Designing an antibody against a Hymenobacter plasmid stabilization protein

How can antibody loops grip a surface where greasy and charged side chains lie side by side? This site on a Hymenobacter plasmid stabilization protein spans helices and a strand, and covering its hydrophobic groups risks burying nearby charges without partners. All structures and outcomes here are model predictions, untested by experiment.

Target: MAKITFTLGARDDLHQLHEYLTQTSPAYAERLLDKIISRVDALHQFPQMGWTLPEAPGDQLLRELLEGSYRIIYEVLPNDRILILKIHHTSRPLPDLSQL

Starting antibody Fv: VH: DVQLQESGPSLVKPSQTLSLTCSVTGDSVTSGIWSWIRKFPGNRLEYMGYVDISGNTKYNPSLKSRISITRDTSKNQYYLDLNSVTTEDTATYYCANNDLDYWGQGTLVTVSA VL: DIVLTQSPATLSVTPGNSVSLSCRASQSVVRFLHWYQQKSHESPRLLIKYASTRESGIPSRFSGSGSGTDFTLSINSVETEDFGMYFCQQSLVFPLTFGGGTKLEIK

Predicted structure:
């Protein structure tokens, strides 16, 4: 099974999202973050299930999963490793992925 | 599998800089996120900070004016510098990876006149 | 900083009996709560990640539950090798923080 690591950037994305949503609906904030974590859990068994991202710089092969309005951007690394790089709202421009 | 090993002095005098080295094997220091944690007498653990893949750092606010974490890619090592130590900095210091599932063995540093 | 409060501080148990250790967070950490064991003169050992996922190589007598602010580590049929300190740790909010620990000792 693949080992999943959230980068500190991805954790910061999740924290900011949770803080923002809790201002209006703590229950929704909890449910959304739980759904995002559960969507990521599927990558243990199916690391390649996400769509490839054409925006990826250079030779970097990035993939995404969707959970509601959120893109979960990740990379499959050697030795059964998965790195969760970014949690990004679909309505916003994608940031420079080379900085992840 | 990743292995981490701390090294450095076991005794440091107050007002000096505590400097520790973590040697990383089984992974590249530039392809991971690397942390320092310390355990005080009485079993209190404190997360000190990290250096990320890009070389950026983030420090526990309680330490940010005194702490520096750096790395040396050619030696596959990363470092802790803690300035102006007092006896309250006496602790066992650990290096660890991002997920805190790989830890070094720990090194006790005593700060004493 | 998120404060993690562990209880009890010390838990005395006869081998073969079952125990539960509590960790309560000062604000929600969702499922970003992890459990560690630390024996004397050893580094911490990850047992449970993300509240309920057992780390590879950890015996099935260890299990975790909870989400949000209230978390439990359960050990069924405690063995002599299980005695030591247990810490919870949250990874959602920087700085990462640890609980004060529960000492599991032989009764």
């Amino acid at each position: 099974m693949a080992k999943i690591t959230f980068t500190l950037g991805a954790r910061d994305d999740l924290h900011q999202l949770h803080e923002y949503l809790t201002q209006t609906s703590p229950a929704y904030a909890e449910r959304l973050l739980d759904k995002i974590i559960s969507r990521v859990d599927a990558l243990h068994q199916f690391p390649q299930m996400g769509w490839t991202l054409p925006e990826a710089p250079g030779d970097q092969l990035l993939r995404e999963l969707l959970e509601g309005s959120y893109r979960i951007i990740y990379e499959v690394l050697p030795n059964d490793r998965i790195l969760i790089l970014k949690i990004h709202h679909t309505s916003r421009p994608l940031p420079d992925l080379s900085q992840l | 599998d990743v292995q981490l090993q701390e090294s450095g002095p076991s005794l440091v005098k107050p007002s000096q800089t505590l400097s520790l080295t973590c040697s990383v094997t089984g992974d590249s220091v530039t392809s991971g996120i690397w942390s320092w944690i310390r355990k005080f007498p009485g079993n209190r653990l404190e997360y000190m900070g990290y250096v990320d893949i890009s070389g950026n750092t983030k420090y526990n606010p309680s330490l940010k004016s005194r702490i520096s974490i750096t790395r040396d890619t050619s030696k596959n090592q990363y470092y802790l510098d803690l300035n102006s130590v007092t006896t309250e900095d006496t602790a066992t210091y650990y290096c660890a990876n991002n997920d805190l599932d790989y830890w070094g063995q720990g090194t006790l540093v005593t700060v004493s006149a | 900083d998120i404060v993690l409060t562990q209880s009890p501080a010390t838990l005395s148990v006869t081998p073969g009996n079952s125990v539960s250790l509590s960790c309560r967070a000062s604000q929600s950490v969702v499922r970003f709560l992890h459990w560690y064991q630390q024996k004397s003169h050893e580094s911490p050992r990850l047992l449970i990640k993300y509240a309920s996922t057992r780390e590879s190589g950890i015996p099935s007598r260890f299990s975790g539950s909870g989400s949000g602010t209230d978390f439990t580590l359960s050990i069924n049929s405690v063995e002599t090798e299980d005695f030591g300190m247990y810490f919870c740790q949250q990874s959602l909010v920087f700085p990462l923080t640890f609980g004060g620990g529960t000492k599991l000792e032989i009764k």

H: and L: mark the binder's heavy and light chains, and target residues have no prefix. Numbering runs sequentially along each chain, not by an antibody scheme. Each variant is built on and compared with the incumbent, the best design so far.

Problem. Does mutating H:Tyr50 to Asp and L:Arg31 to Leu weaken predicted binding?

Solution. Yes, so the starting design stays. L:Leu31 still packs on Ile37 but cannot keep arginine's salt bridge to Asp34 or hydrogen bond to Ser38. H:Asp50 only grazes Leu8, where tyrosine packed. New contacts from H:Ile53 to Leu83 and H:Lys58 to Leu8 apparently do not compensate.

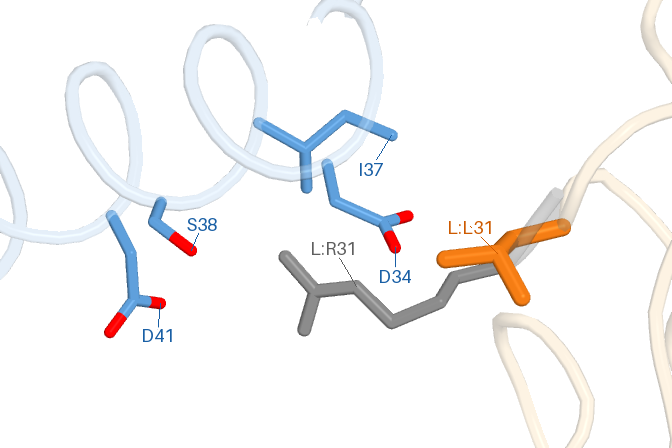
L:Arg31 to Leu beside Asp34, Ile37 and Ser38, with the old side chain gray, the new one orange and target residues blue. Dashes in these pictures mark polar contacts in a single prediction; some don't hold up in repeat predictions, and the text doesn't count them.

Problem. With H:Asn98 to Leu and L:Leu92 to Phe, is predicted binding tighter or looser?

Solution. Much tighter, and this variant becomes the incumbent. H:Leu98 trades a hydrogen bond to the Phe6 backbone for packing on Leu8 and Arg11. In light CDR3, the larger L:Phe92 keeps Leu14 and His15 and also reaches His18 and Leu33, while the L:Ser91 backbone gains a hydrogen bond to Arg11. Broader nonpolar contact probably helps, though neither mutation can be credited alone.

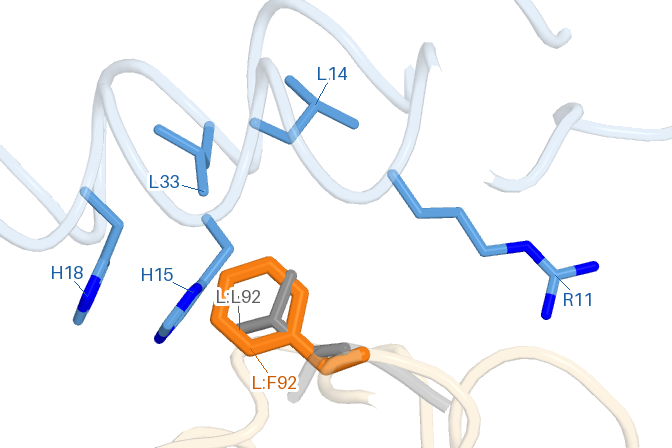
L:Leu92 to Phe among Leu14, His15, His18 and Leu33.

Problem. Rate L:Ser28 to Thr with L:Arg31 to Glu: helps, hurts or neutral?

Solution. The pair hurts predicted binding badly and is dropped. In the incumbent, these light CDR1 residues bond to Glu30, Asp34 and Ser38. The variant has no reliable modelled placement, but a negative charge facing Asp34 would plausibly be repelled.

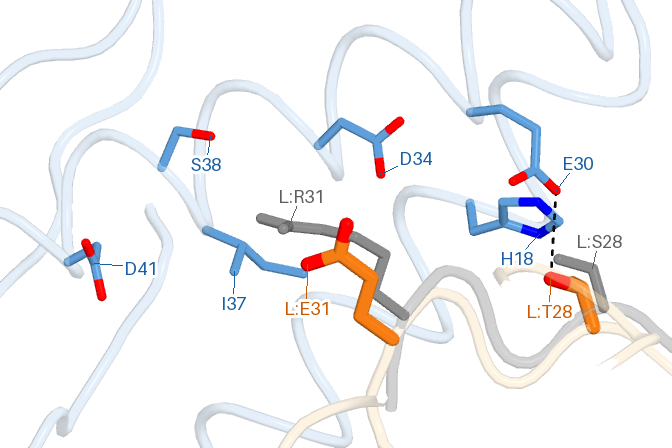
L:Ser28 to Thr and L:Arg31 to Glu near Glu30, Asp34 and Ser38.

Problem. Say we introduce L:Val30 to Ile, L:Ser91 to Asp and L:Leu96 to Ala. Gain, loss or no real change?

Solution. A predicted gain, and all three are carried forward. L:Ile30 adds Ile37 to its packing on His18 and Leu33. L:Asp91 replaces a backbone hydrogen bond to Arg11 with a salt bridge, and L:Ala96 gives up only a marginal contact there. L:Arg31 also pairs with Asp41, while heavy CDR1 lets go of Arg81. The added packing and charge pairing may both contribute.

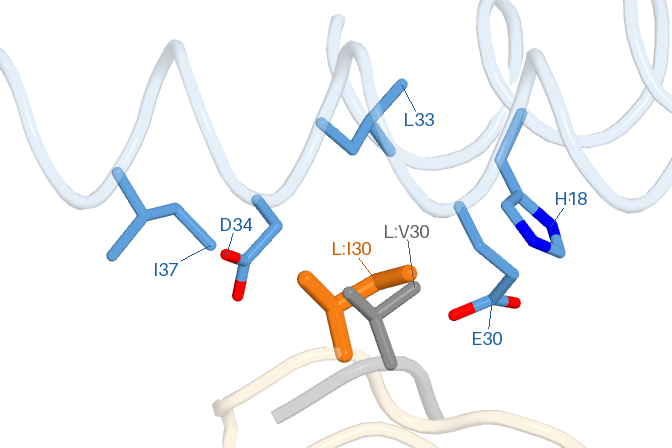
L:Val30 to Ile beside His18, Leu33 and Ile37.

Problem. How does a variant with H:Leu98 to Asn, L:Phe92 to Leu and L:Val93 to Thr compare with the incumbent?

Solution. Its predicted affinity falls far short. H:Asn98 still meets Leu8 and L:Thr93 still meets His15, but L:Leu92 loses Leu14 and His18. The salt bridge from H:Asp99 to Arg11 also goes. Two mutations reverse earlier changes, and the result fits the idea that an aromatic ring covers this helix better.

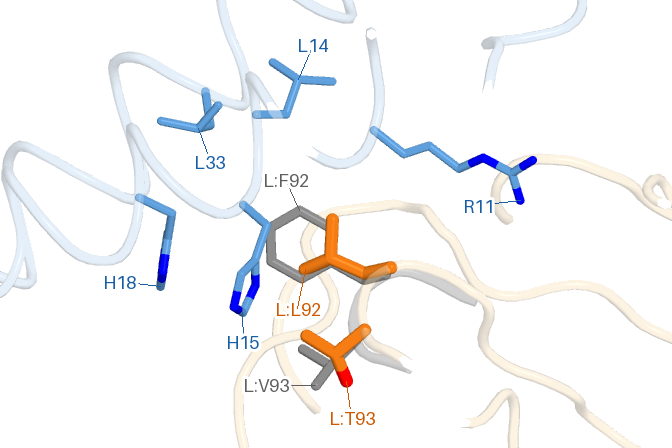
L:Phe92 to Leu and L:Val93 to Thr near Leu14, His15 and His18.

Problem. Does mutating H:Tyr50 to Phe and L:Arg31 to Gly weaken predicted binding?

Solution. Yes, greatly. H:Phe50 preserves packing on Leu8, so suspicion falls on glycine, which abandons Asp34, Ile37, Ser38 and Asp41. New hydrogen bonds from L:Tyr50 to the Ile4 backbone and L:Ser67 to Asp34 do not rescue the variant.

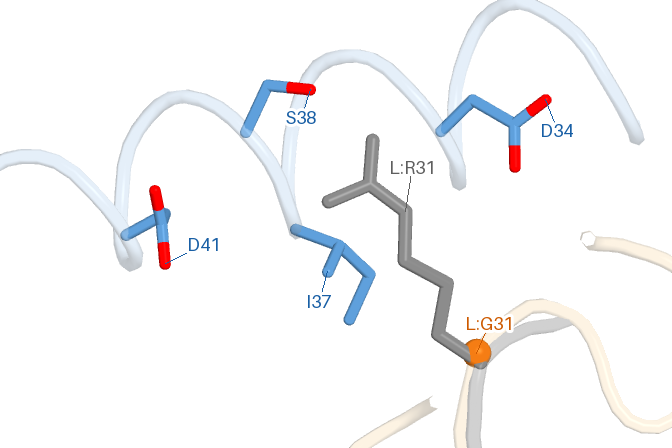
L:Arg31 to Gly opposite Asp34, Ile37, Ser38 and Asp41.

Problem. With H:Leu98 to Val and H:Asp99 to Leu, is predicted binding tighter or looser?

Solution. Neither, and the incumbent stays. In heavy CDR3, H:Val98 still packs on Leu8, while H:Leu99 exchanges the Arg11 salt bridge for packing on Thr5. L:Lys49 comes near the like-charged Lys3. The exchange may be tolerable because L:Asp91 remains beside Arg11 and adds a backbone hydrogen bond to it.

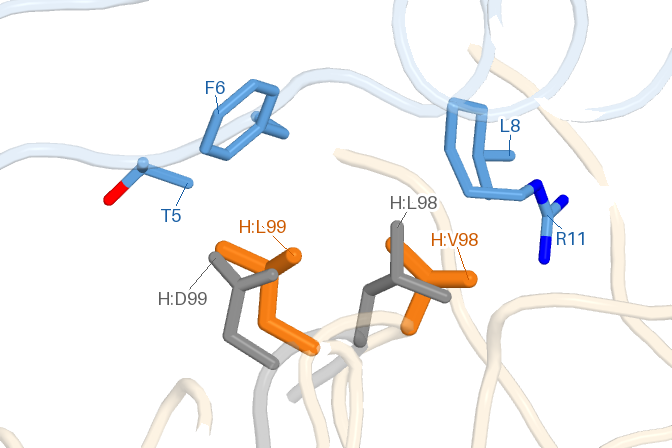
H:Leu98 to Val and H:Asp99 to Leu near Thr5, Leu8 and Arg11.

Problem. Rate H:Leu98 to Ser with L:Arg31 to Trp: helps, hurts or neutral?

Solution. They hurt predicted binding severely. The modelled complex is too uncertain to read for contacts. Serine offers Leu8 little nonpolar surface, and bulky tryptophan has no charge for Asp34 and Asp41, so either could be responsible.

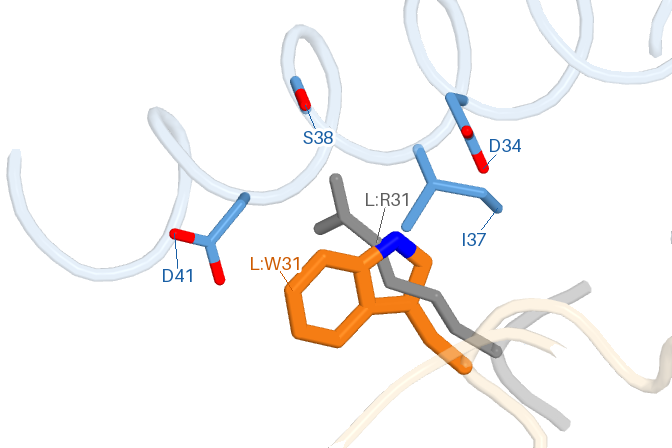
L:Arg31 to Trp near Asp34, Ile37 and Asp41.

Problem. Say we introduce L:Arg31 to Leu and L:Phe32 to Pro. Gain, loss or no real change?

Solution. A large predicted loss, with no dependable binding geometry. Besides arginine's salt bridges, the variant removes a ring that packs on Phe6, Arg11, Leu14 and Ile37. Proline is unlikely to span that patch and may distort the loop.

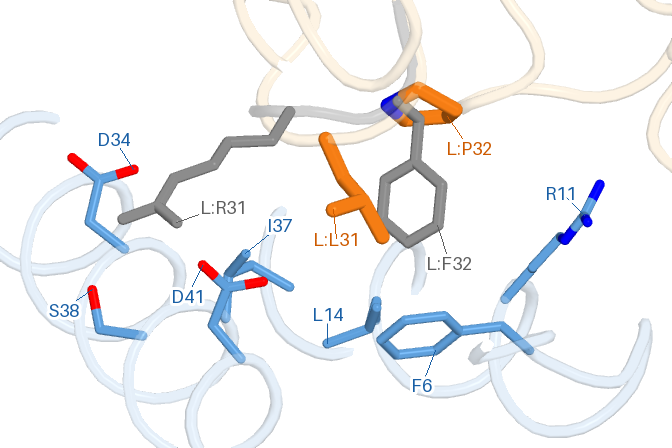
L:Arg31 to Leu and L:Phe32 to Pro near Phe6, Leu14, Asp34 and Ile37.

Problem. How does a variant with H:Ile53 to Gln and L:Ile30 to Leu compare with the incumbent?

Solution. It is predicted to bind better and takes over as incumbent. Neither residue at H:53, in heavy CDR2, holds a lasting target contact. L:Leu30 keeps Leu33 and Ile37 but loses His18. These contacts do not explain the improvement.

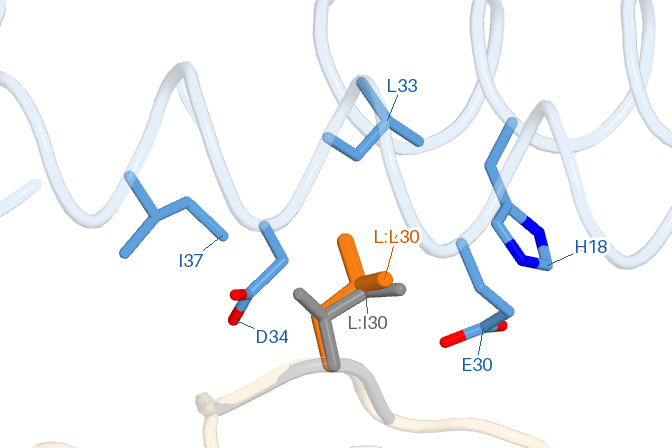
L:Ile30 to Leu beside His18, Leu33 and Ile37.

Problem. Does mutating L:Leu30 to Val and L:Thr53 to Val weaken predicted binding?

Solution. Yes. Yet L:Val30 retains Leu33 and Ile37, L:Val53 packs on His44 where threonine only brushed it, and L:Phe92 gains Leu33. The contacts give no clear reason, though the shorter side chain at L:30 may fit less snugly.

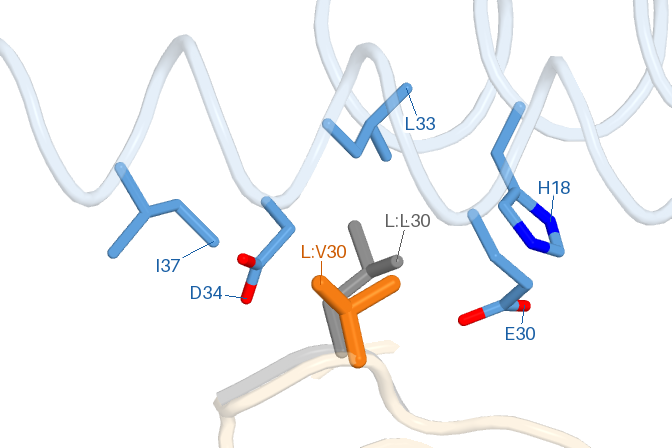
L:Leu30 to Val beside Leu33 and Ile37.

Problem. With L:Leu30 to Val, L:Asp91 to Ser and L:Val93 to Thr, is predicted binding tighter or looser?

Solution. Much looser. L:Val30 swaps Ile37 for His18, and L:Ser91 scarcely reaches Arg11, leaving no salt bridge from that position. L:Phe32 also loses Arg11, and L:Tyr50 loses its hold on the strand at Thr5 and Phe6. These losses seem to outweigh gains that include a hydrogen bond from L:Thr93 to His15.

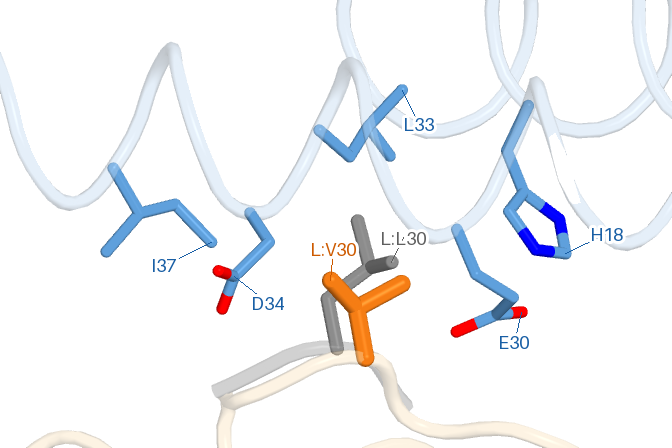
L:Leu30 to Val near His18, Leu33 and Ile37.

Problem. Rate L:Ser28 to Ala with L:Arg31 to Glu: helps, hurts or neutral?

Solution. The pair hurts predicted binding sharply. Alanine cannot hydrogen bond to Glu30, and glutamate loses the Asp41 salt bridge and most contact with Ile37. Farther away, H:Leu98 loses Leu8 and H:Asp101 loses Lys3. Again, this acidic helix appears a poor match for added negative charge.

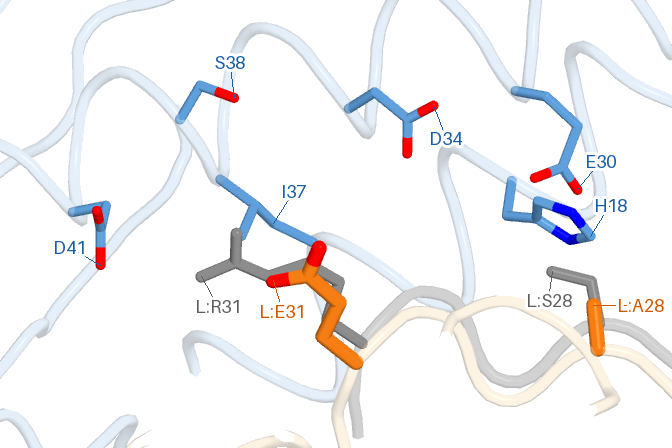
L:Ser28 to Ala and L:Arg31 to Glu near Glu30, Ile37 and Asp41.

Problem. Say we introduce H:Asp99 to Asn, L:Phe32 to Tyr and L:Phe92 to His. Gain, loss or no real change?

Solution. A large predicted loss, and the model cannot place the variant with confidence. Both rings that packed on Leu14 become more polar, which may make them costlier to bury. A charged partner of Arg11 also disappears, so the cause is unresolved.

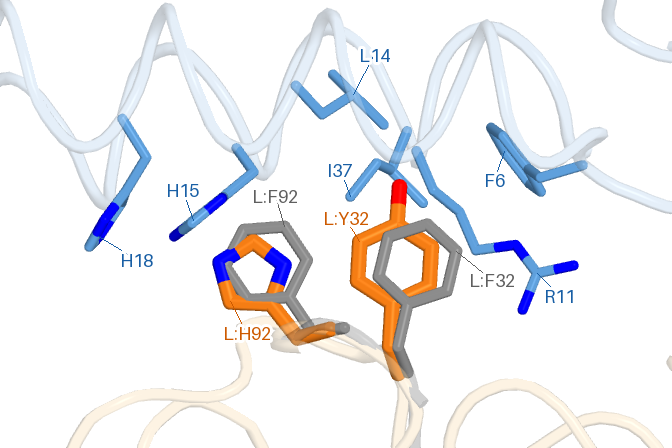
L:Phe32 to Tyr and L:Phe92 to His, laid onto the incumbent's pose, near Phe6, Leu14, His15 and His18.

Problem. How does a variant with L:Ser28 to Asn, L:Phe32 to Leu and L:Asp91 to Gln compare with the incumbent?

Solution. It falls far short in predicted affinity and has no trustworthy pose. Leucine probably covers less of the patch around Phe6 and Leu14, glutamine cannot form a salt bridge with Arg11, and asparagine alters the partner of Glu30. Any of these could matter.

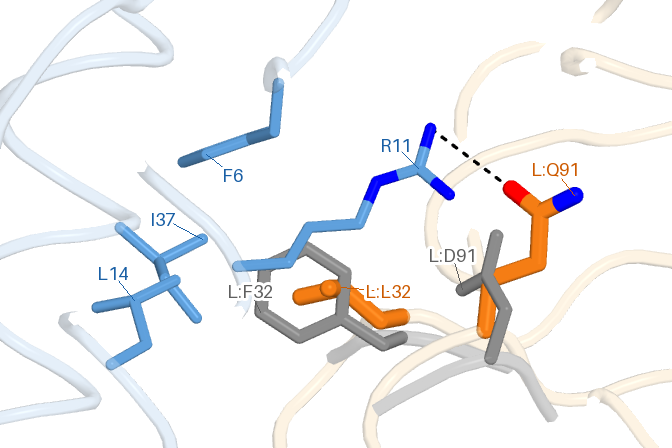
L:Phe32 to Leu and L:Asp91 to Gln near Phe6, Arg11, Leu14 and Ile37.

Problem. Does mutating H:Asp99 to Gly and L:Ser28 to Asp weaken predicted binding?

Solution. Yes, greatly. L:Asp28 bonds to and packs on His18 instead of bonding to Glu30, whose charge presumably repels it. H:Gly99 loses the Arg11 salt bridge and, unlike the leucine tried there earlier, supplies no packing in return.

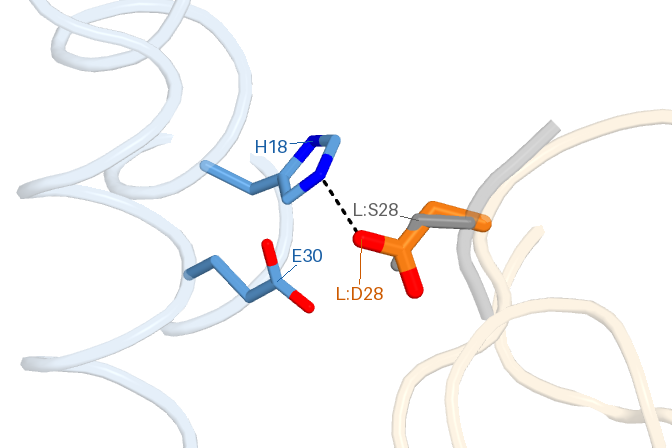
L:Ser28 to Asp near His18 and Glu30.

Problem. With H:Tyr50 to Leu and L:Phe92 to Thr, is predicted binding tighter or looser?

Solution. Much looser. H:Leu50 still packs on Leu8, but L:Thr92 keeps only His15. The binder shifts, regaining Arg81 while L:Ser28 loses Glu30, L:Leu30 loses Ile37 and H:Ile33 loses Leu8. The missing ring may have helped hold the pose.

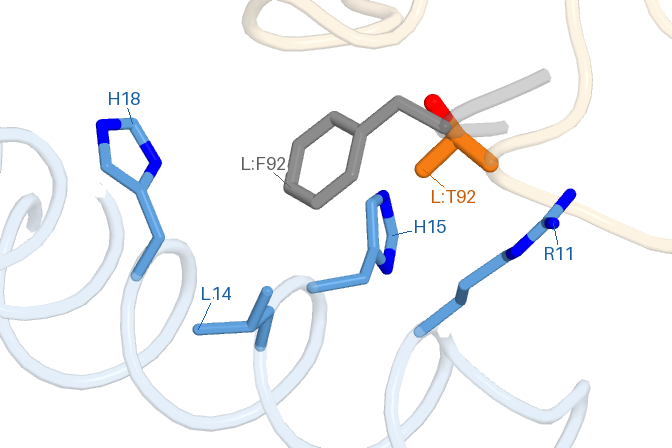
L:Phe92 to Thr near Leu14, His15 and His18.

The best design overall carries H:Ile53 to Gln, H:Asn98 to Leu, L:Val30 to Leu, L:Ser91 to Asp, L:Leu92 to Phe and L:Leu96 to Ala. It has a confidently modelled interface and is predicted to bind far better than the start.

Final design: VH: DVQLQESGPSLVKPSQTLSLTCSVTGDSVTSGIWSWIRKFPGNRLEYMGYVDQSGNTKYNPSLKSRISITRDTSKNQYYLDLNSVTTEDTATYYCANLDLDYWGQGTLVTVSA VL: DIVLTQSPATLSVTPGNSVSLSCRASQSVLRFLHWYQQKSHESPRLLIKYASTRESGIPSRFSGSGSGTDFTLSINSVETEDFGMYFCQQDFVFPATFGGGTKLEIK

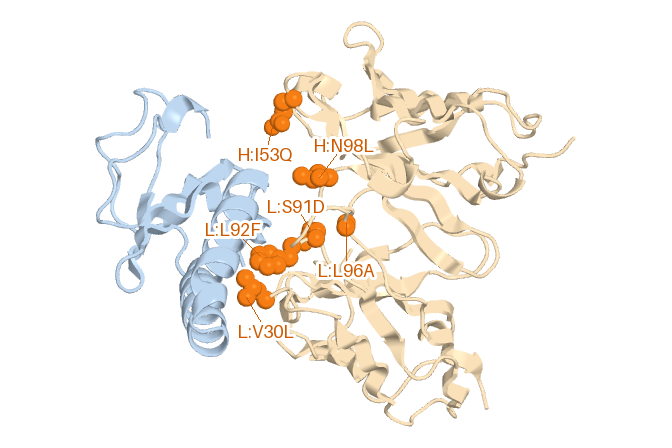
The final complex, with the target pale blue, the binder pale orange and side chains that differ from the start as orange spheres.

What does this target want? Since mutations always came in groups, the positional preferences are inferences. The predictions favor a nonpolar core: phenylalanine at L:32 against Phe6, Leu14 and Ile37, phenylalanine at L:92 across Leu14, His15 and His18, and leucine at L:30 on Leu33 and Ile37. Leu8 is covered by H:Ile33, H:Tyr50 and a hydrophobic H:98, while L:Tyr50 holds the strand.

Around that core, they favor matched polar groups: arginine at L:31 facing Asp34 and Asp41, serine at L:28 for Glu30, and aspartate at L:91 for Arg11. H:Asp101 and L:Glu55 pair with Lys3. H:Asp99 also pairs with Arg11 but appears replaceable when packing compensates. The predictions argue against acidic residues at L:28 or L:31, smaller or more polar replacements for either phenylalanine, and giving up L:Arg31, since every variant without it fares worse.